This site on the SRCR domain of human lysyl oxidase homolog 3 poses a mixed chemical problem: its loops and short helices set charged side chains beside aromatic and aliphatic ones. A binder, here an antibody Fv, must cover the nonpolar surface without leaving buried charges unpaired.

Target: VRIRPAVGWGRRPLPVTEGLVEVRLPDGWSQVCDKGWSAHNSHVVCGMLGFPSEKRVNAAFYRLLAQRQQHSFGLHGVACVGTEAHLSLCSLEFYRANDTARCPGGGPAVVSCV

Starting Fv: VH: QVQLQQWGAGLLKPSETLSLTCAVYGGSFSNYYWSWIRQPPGKGLEWIGEINDSGRTNYNPSLKSRVTMSVDTSKNQFSLKVSSVTAADTAVYFCARQDQKDDGMDVWGKGTTVTVSS VL: QSVLTQPPSASGTPGQRVSISCSGSSSNFGEYLVWWYQQLPGTAPKLLIFVNDKRPSGVPDRFSGSKSGTSASLAISGLRSEDEADYYCAARHYSDVLTVFGTGTKVTVL

The two are predicted to dock like this:
Amino acid sequence: VRIRPAVGWGRRPLPVTEGLVEVRLPDGWSQVCDKGWSAHNSHVVCGMLGFPSEKRVNAAFYRLLAQRQQHSFGLHGVACVGTEAHLSLCSLEFYRANDTARCPGGGPAVVSCV
Amino acid sequence: QVQLQQWGAGLLKPSETLSLTCAVYGGSFSNYYWSWIRQPPGKGLEWIGEINDSGRTNYNPSLKSRVTMSVDTSKNQFSLKVSSVTAADTAVYFCARQDQKDDGMDVWGKGTTVTVSS
Amino acid sequence: QSVLTQPPSASGTPGQRVSISCSGSSSNFGEYLVWWYQQLPGTAPKLLIFVNDKRPSGVPDRFSGSKSGTSASLAISGLRSEDEADYYCAARHYSDVLTVFGTGTKVTVL
């Protein structure tokens, strides 16, 4: 897993502790559909990256940025309890081959780590 | 359907500590930030800060040295304290729910009038 | 800390269109998102517009929001007597969680 900083409306994001969640799949790096995403999921992702905790993101801003970009979603339905050492230990689902990678009613998952 | 009910002492003397509580009914306490906003008589709104169910806080920098917020998740309540009050702290104080995804304050309490005597 | 400036008042007759501006004091207003709140006399504020131009369920479509790189605007079309209220913009910078409210605009229906 990694965090990819989103380019803002004329300013670069601060150092990479906040941004889009990407996961490594056989086809390359993919984004995660954020329907049902919780602070527990964020805690697991931040823990994998060596951060002690997660913090609030400005979700509205990332949703606007996401509307301008084509997204390649690889996972959806991620449900962690918060104690998992790795995202792969959470309940999650992969998109099927040849699916249009869509996240209806949602967008790419974001985290902020401290 | 979600309702916020708020209460606390309405009359204070200078240097006292303002203490208000807000209870959440008819909805989830988790996955939201819970905010306090104040409005001096005849004036506009000022955001005081926010707290979530894990106790993480964000405060308005202009007030942060005097403000403390807390939560009691067993009662679905959150509270505001403002120390060392002066007449400038006289206002109607509102609690509000802030949606985590769009950051709008979509449910508000009815307000509590706080007067600091001179 | 930014100040969001609104005109202190605006007025119109029933059926007219009224627009309220909201402008920041800095050149970086393009890095902010804007919300609008309606406050009827003696009541708590109510969310009217979120994320620049979106309406919550239950808000009539005669309320509309817009934002440019230098200001935001709330428009009320088909003005009605029940629209007589105070209106506040609020803004948040993309890198911050601080909410700043505008100075407020009293709308009077003549």

All structures and outcomes below are computed predictions, not measurements. Binder residues carry H: (heavy) or L: (light), target residues have no prefix, and numbering is sequential along each chain. Each round modifies the parent, the best design so far.

## Round 1

H:R56→Y with H:D103→Q is predicted to make the Fv bind worse. In the parent, H:R56 hydrogen-bonds to S53 and the E54 backbone, while H:D103 forms a salt bridge with the target's R56. The variant has no reliable pose, so lost charge pairing is only a possible cause.

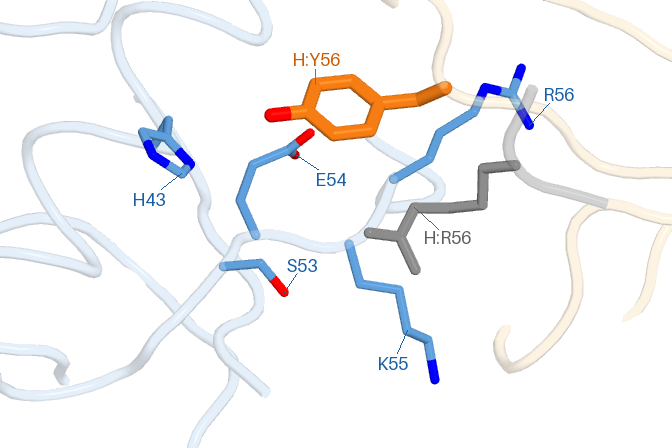
H:R56→Y near S53, E54 and K55, with the old side chain gray, the new one orange and target residues blue. Only one of the repeated predictions is pictured each time, with dashes for its possible hydrogen bonds; the text counts only contacts that most of the models share.

## Round 2

Modeled here are H:E50→W, H:Q98→F and L:E31→Q, which appear to impair binding. Tryptophan cannot replace the salt bridge from H:E50 to R56, and the new aromatic rings may crowd that arginine, although their placement is uncertain.

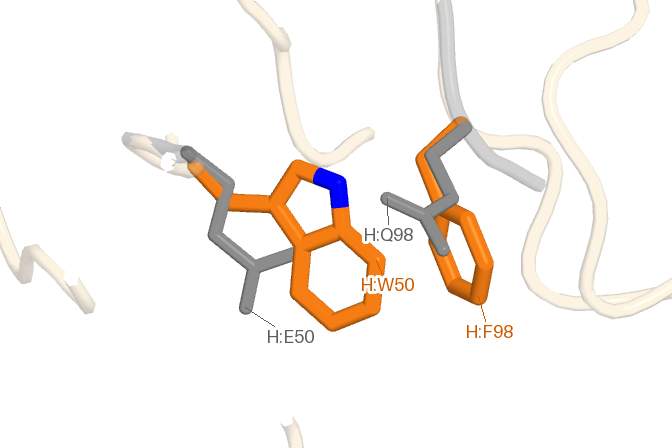
H:E50→W and H:Q98→F, with the parent overlaid on the new pose and no target residue close enough to draw.

## Round 3

The set H:K101→S, L:R92→Q and L:V97→L is expected to underperform the parent. Serine cannot keep the H:K101 salt bridge to D34, and the light-chain substitutions alter side chains lying against N58 and R56. No dependable structure separates these effects.

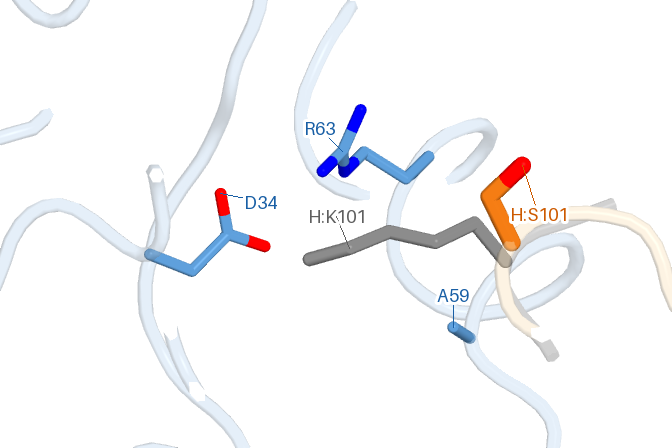
H:K101→S with D34, A59 and R63.

## Round 4

H:D99→V with H:K101→M makes predicted binding worse. In CDR-H3, H:D99 has no lasting target contact, whereas H:K101 pairs with D34. Methionine keeps roughly lysine's length without its charge, which may matter, but the new contacts are unresolved.

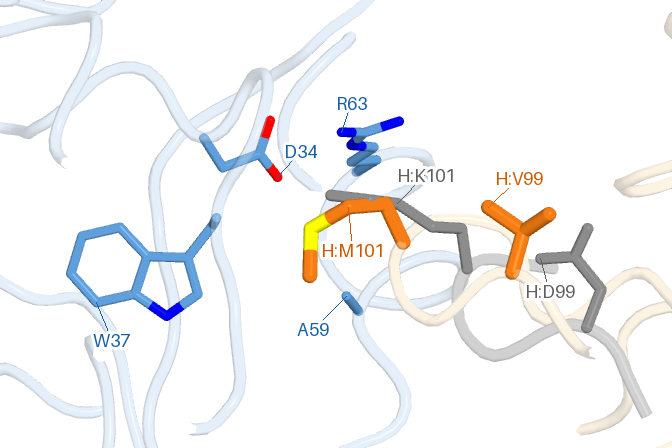
H:K101→M and H:D99→V with D34, W37, A59 and R63.

## Round 5

This round models L:K54→Q and L:R92→D, which appear to weaken binding. L:K54 only grazes Q67, while L:R92 rests on N58 near the like-charged R56. An acid might seem better suited there, and without a trustworthy pose the loss goes unexplained.

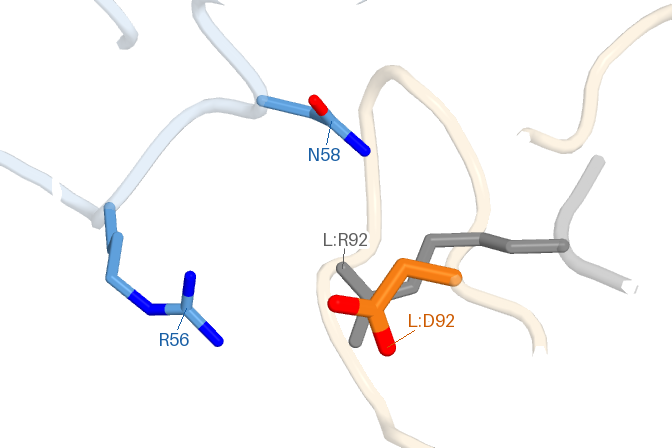
L:R92→D with R56 and N58.

## Round 6

The pair H:D102→W and L:E31→K is predicted to outperform the parent and is carried forward. Where aspartate scarcely reaches A60, H:W102 lies against helical A60 and R63. L:K31 has no stable contact, so burial of the indole is the likelier cause. Nearby, H:Q98 gains a hydrogen bond to R56 and H:D103 to the A59 backbone, while H:K101 trades its D34 salt bridge for a hydrogen bond to the G105 backbone.

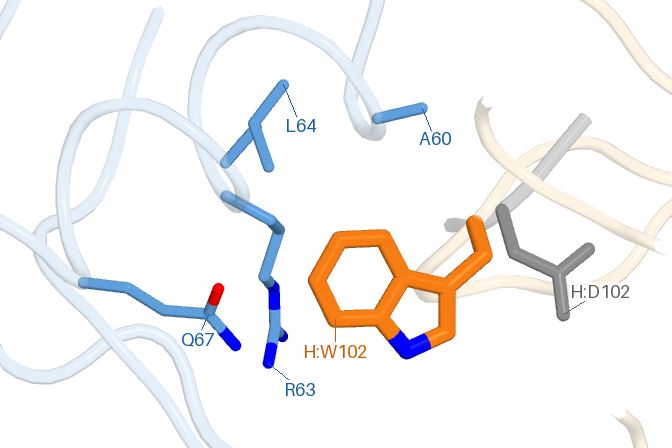
H:D102→W with A60, R63, L64 and Q67.

## Round 7

H:D103→F with L:Y94→F makes computed binding far worse. The H:D103 carboxylate pairs with R56, and the residue hydrogen-bonds to the A59 and A60 backbone, a poor setting for a phenyl ring. L:Y94 loses only a hydroxyl, so suspicion falls on the heavy-chain change, though the pose is uncertain.

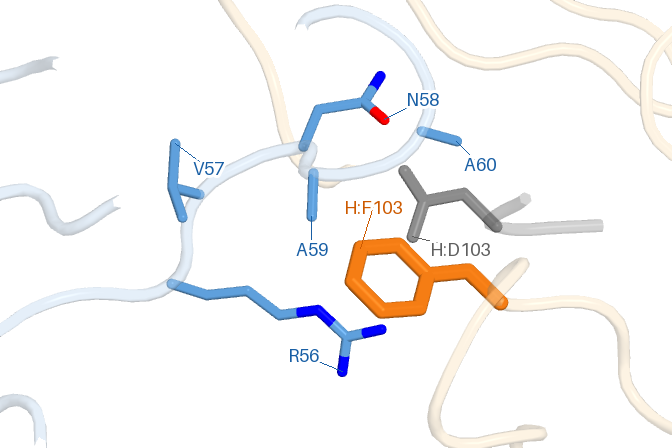
H:D103→F with R56, N58, A59 and A60.

## Round 8

Modeled next are L:K31→D and L:V97→I, which appear to enhance binding slightly; both are kept. L:D31 brushes G10, L:I97 sits against R56 as valine did, and L:Y94 gains contact with L14. Slightly fuller packing, or less positive charge near a basic target loop, could account for the difference.

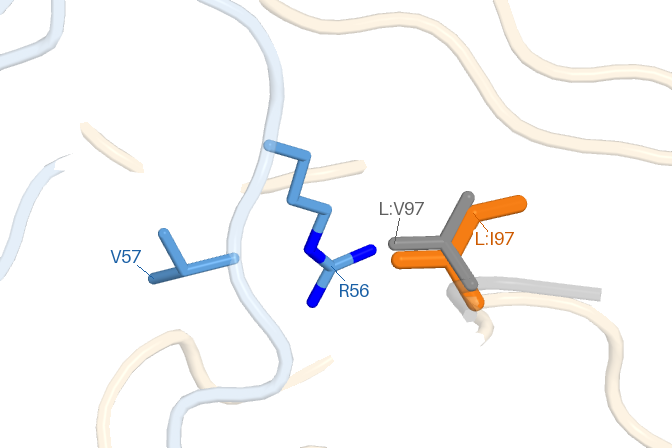
L:V97→I with R56 and V57.

## Round 9

The pair H:K101→Y and H:D103→M is predicted to fall far below the parent. H:K101 ordinarily contacts R63 and the G105 backbone, and H:D103 links R56 to the helix. The variant cannot be placed reliably, but larger, uncharged side chains plausibly disrupt this polar network.

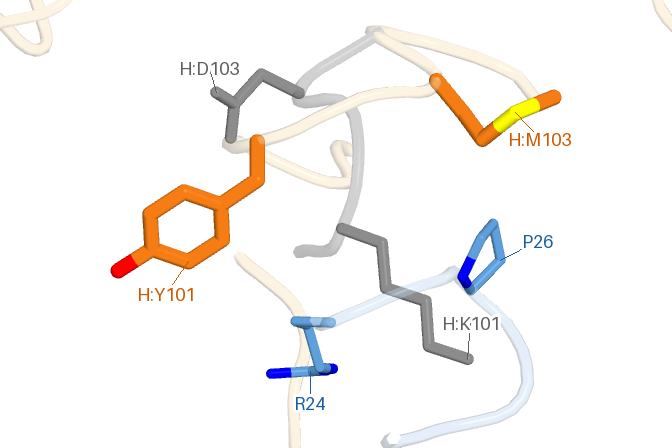
H:D103→M and H:K101→Y near R24 and P26, with the parent overlaid on the new pose.

## Round 10

H:K101→S, L:R92→Q and L:I97→L are predicted to make the Fv bind far worse. These residues repeat round 3 and again leave the pose unsettled. The parent now lacks the D34 salt bridge, so lost reach toward R63 and G105, or altered packing on R56, is a more plausible cause.

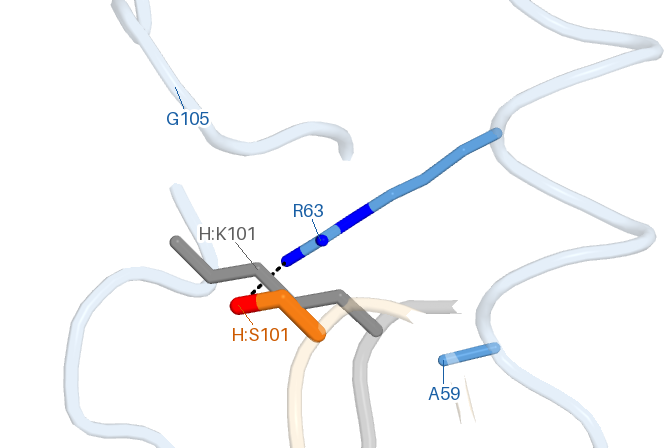
H:K101→S with A59, R63 and G105.

## Round 11

In the model, H:D103→Q and L:L33→E appear to impair binding severely. Glutamine neutralizes a partner of R56, while glutamate puts a charge where leucine covers A60, F61 and L64. Either could be costly, and no credible pose distinguishes them.

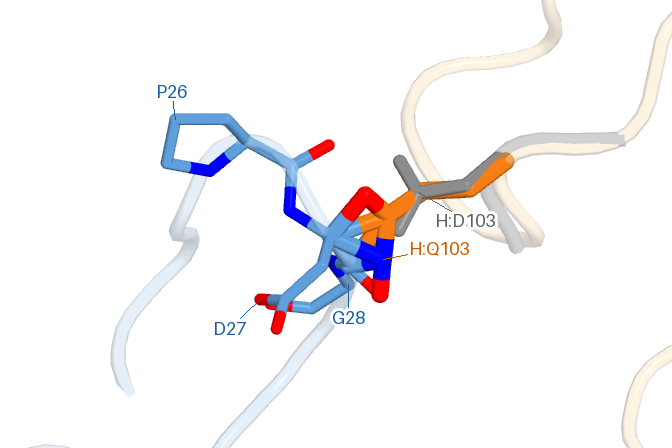
H:D103→Q near P26, D27 and G28, with the parent overlaid on the new pose.

## Round 12

The set L:G30→E, L:D31→E and L:Y94→F is predicted to outperform the parent and replaces it. Longer than aspartate, L:E31 lies against W9 and forms a salt bridge with R12; L:E30 merely skims W9. L:F94 keeps tyrosine's contacts with L14 and F61, adds G8, W9 and R12, and makes a backbone hydrogen bond to N58. Closer engagement of this target loop probably explains the gain, though no substitution is isolated.

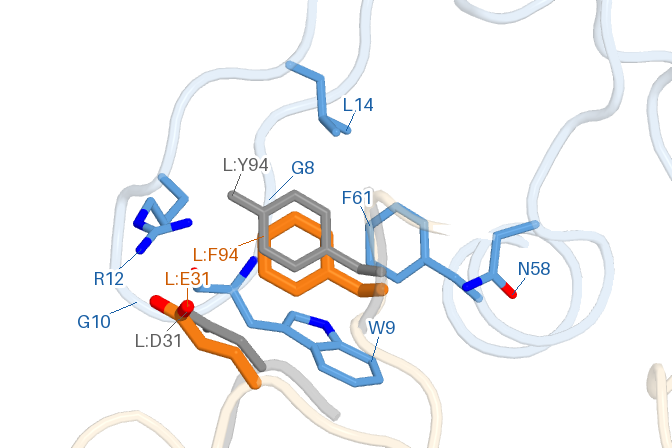
L:Y94→F and L:D31→E with G8, W9, R12, L14 and F61.

## Round 13

L:E31→Q with L:D96→Y probably makes predicted binding worse. Glutamine gives up the R12 salt bridge and most contact with W9, whereas L:Y96 preserves the backbone hydrogen bond to N58. The missing charge may be responsible, although H:Q98 also loses its bond to R56.

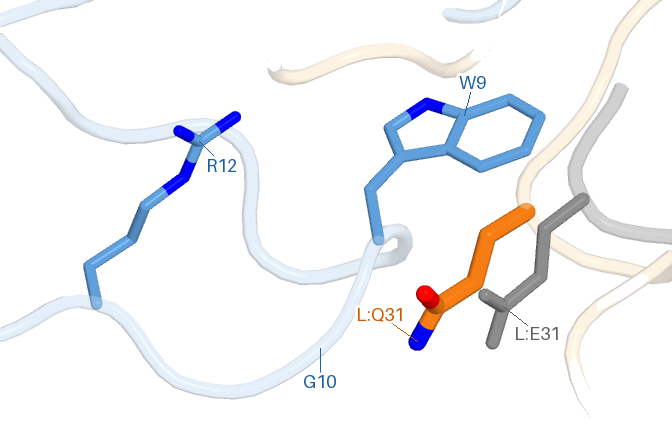
L:E31→Q with W9, G10 and R12.

## Round 14

Modeled here are H:K101→S, L:K54→Y and L:I97→L, which appear to weaken binding greatly. The substitutions change residues contacting R63, G105 and R56, and no clear pose emerges. As in rounds 3 and 10, the serine and leucine arrive together, so neither can be blamed alone.

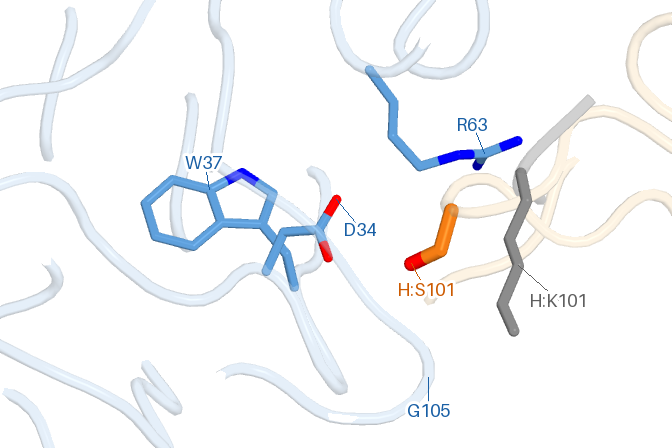
H:K101→S with D34, W37, R63 and G105.

## Round 15

The set H:Q98→D, H:W102→A and L:V51→L is expected to underperform the parent by a wide margin. H:D98 turns a hydrogen bond with R56 into a salt bridge, but alanine surrenders most of tryptophan's coverage of A60, R63 and L64. Contact from L:51 also shifts from L64 to A60. Lost helix packing seems to outweigh the added charge pair.

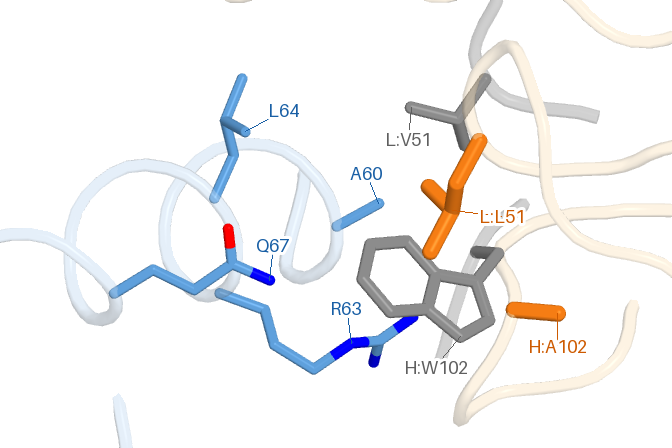
H:W102→A and L:V51→L with A60, R63, L64 and Q67.

## Round 16

H:D53→Y, L:E31→H and L:D96→E make computed binding worse. H:Y53 gains packing and a hydrogen bond with H40, and L:E96 keeps its backbone bond to N58. L:H31 still meets W9 but lacks the R12 salt bridge, a likely cost alongside the lost contact between H:W102 and L64.

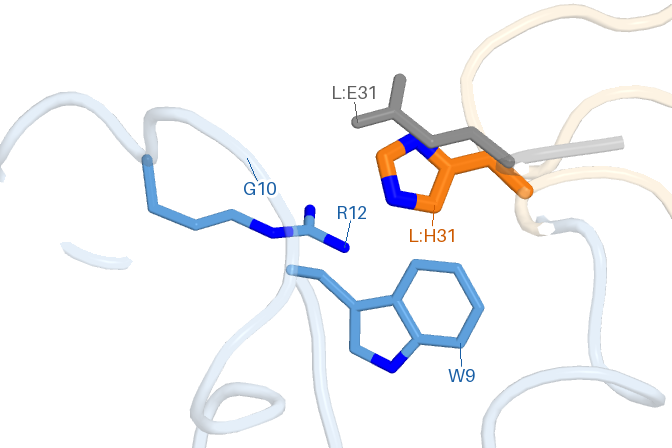
L:E31→H with W9, G10 and R12.

## Round 17

This round models H:R56→Y and L:L33→M, which appear to impair binding sharply. H:Y56 settles against A39, where arginine only grazed E54 and K55. Methionine keeps A60 and F61 but loses W9 and L64, and H:D103 loses packing on the helix. Branched leucine may fit this patch better, although H:R56→Y also features in round 1.

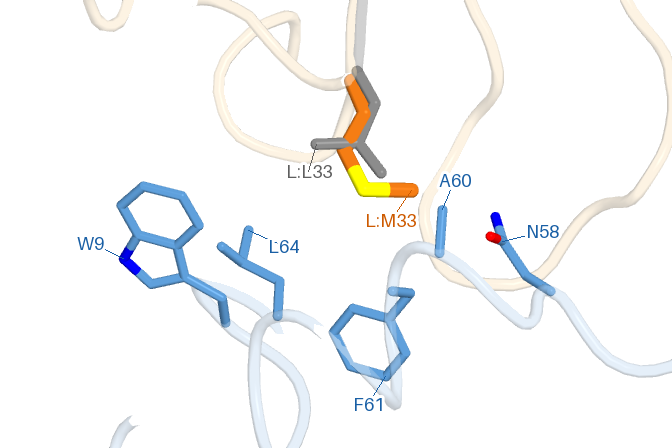
L:L33→M with W9, A60, F61 and L64.

## Round 18

The set H:E50→Q, H:S54→I and L:E31→R is predicted to trail the parent badly. The salt bridges from H:E50 to R56 and from L:E31 to R12 both disappear. H:I54 now contacts A39 and H40, and L:R31 hydrogen-bonds to the W9 backbone, but these gains apparently cannot compensate.

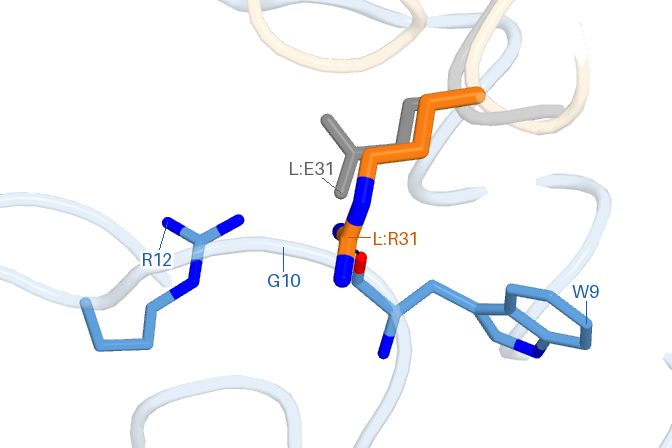
L:E31→R with W9, G10 and R12.

## Round 19

H:E50→D with L:F94→W is predicted to make the Fv bind worse. The shorter acid keeps its R56 salt bridge but loses packing there, while tryptophan touches the same residues as phenylalanine. The cost may be indirect, since H:D103 and L:E31 lose their salt bridges to R56 and R12.

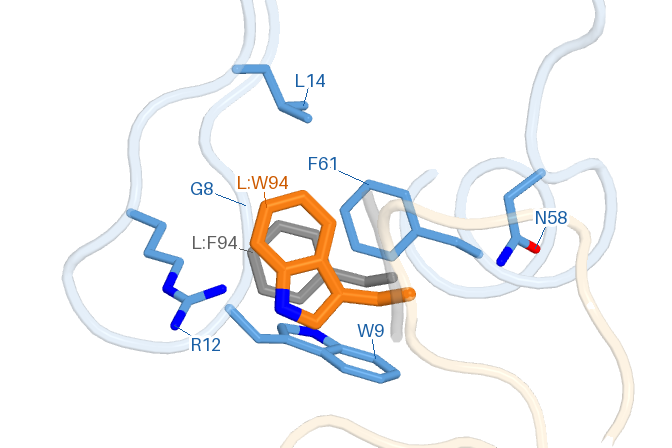
L:F94→W with G8, W9, R12, L14 and F61.

## The resulting design

The best design comes from round 12 and is predicted to bind far better than the start, with moderate confidence in its modeled interface. It carries H:D102→W, L:G30→E, L:Y94→F and L:V97→I, with L:31 back at its original glutamate.

Final Fv: VH: QVQLQQWGAGLLKPSETLSLTCAVYGGSFSNYYWSWIRQPPGKGLEWIGEINDSGRTNYNPSLKSRVTMSVDTSKNQFSLKVSSVTAADTAVYFCARQDQKWDGMDVWGKGTTVTVSS VL: QSVLTQPPSASGTPGQRVSISCSGSSSNFEEYLVWWYQQLPGTAPKLLIFVNDKRPSGVPDRFSGSKSGTSASLAISGLRSEDEADYYCAARHFSDILTVFGTGTKVTVL

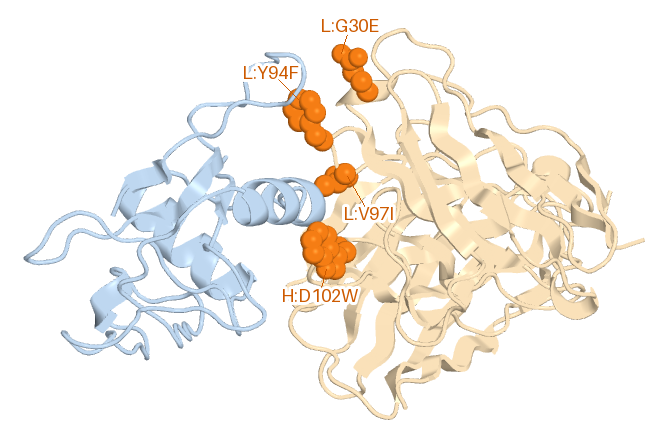
The final complex, with the target pale blue, the binder pale orange and side chains that differ from the start as orange spheres.

## What the target wants

The predictions favor acids that reach the target's loop arginines: H:E50 and H:D103 at R56, supported by H:Y33, H:Q98 and L:I97, and L:E31 at R12. They also favor nonpolar cover, with a large aromatic at H:102 over A60, R63 and L64, leucine at L:33 spanning W9 and the helix, and phenylalanine at L:94 between the W9 loop and F61. Lysine is preferred at H:101 despite the nearby R63.

Because substitutions come in groups, these individual preferences remain inferences. Together, the predictions argue against neutralizing the paired acids, replacing H:K101, shrinking H:W102, putting a charge at L:33, or trading central contacts for new ones at A39 and H40.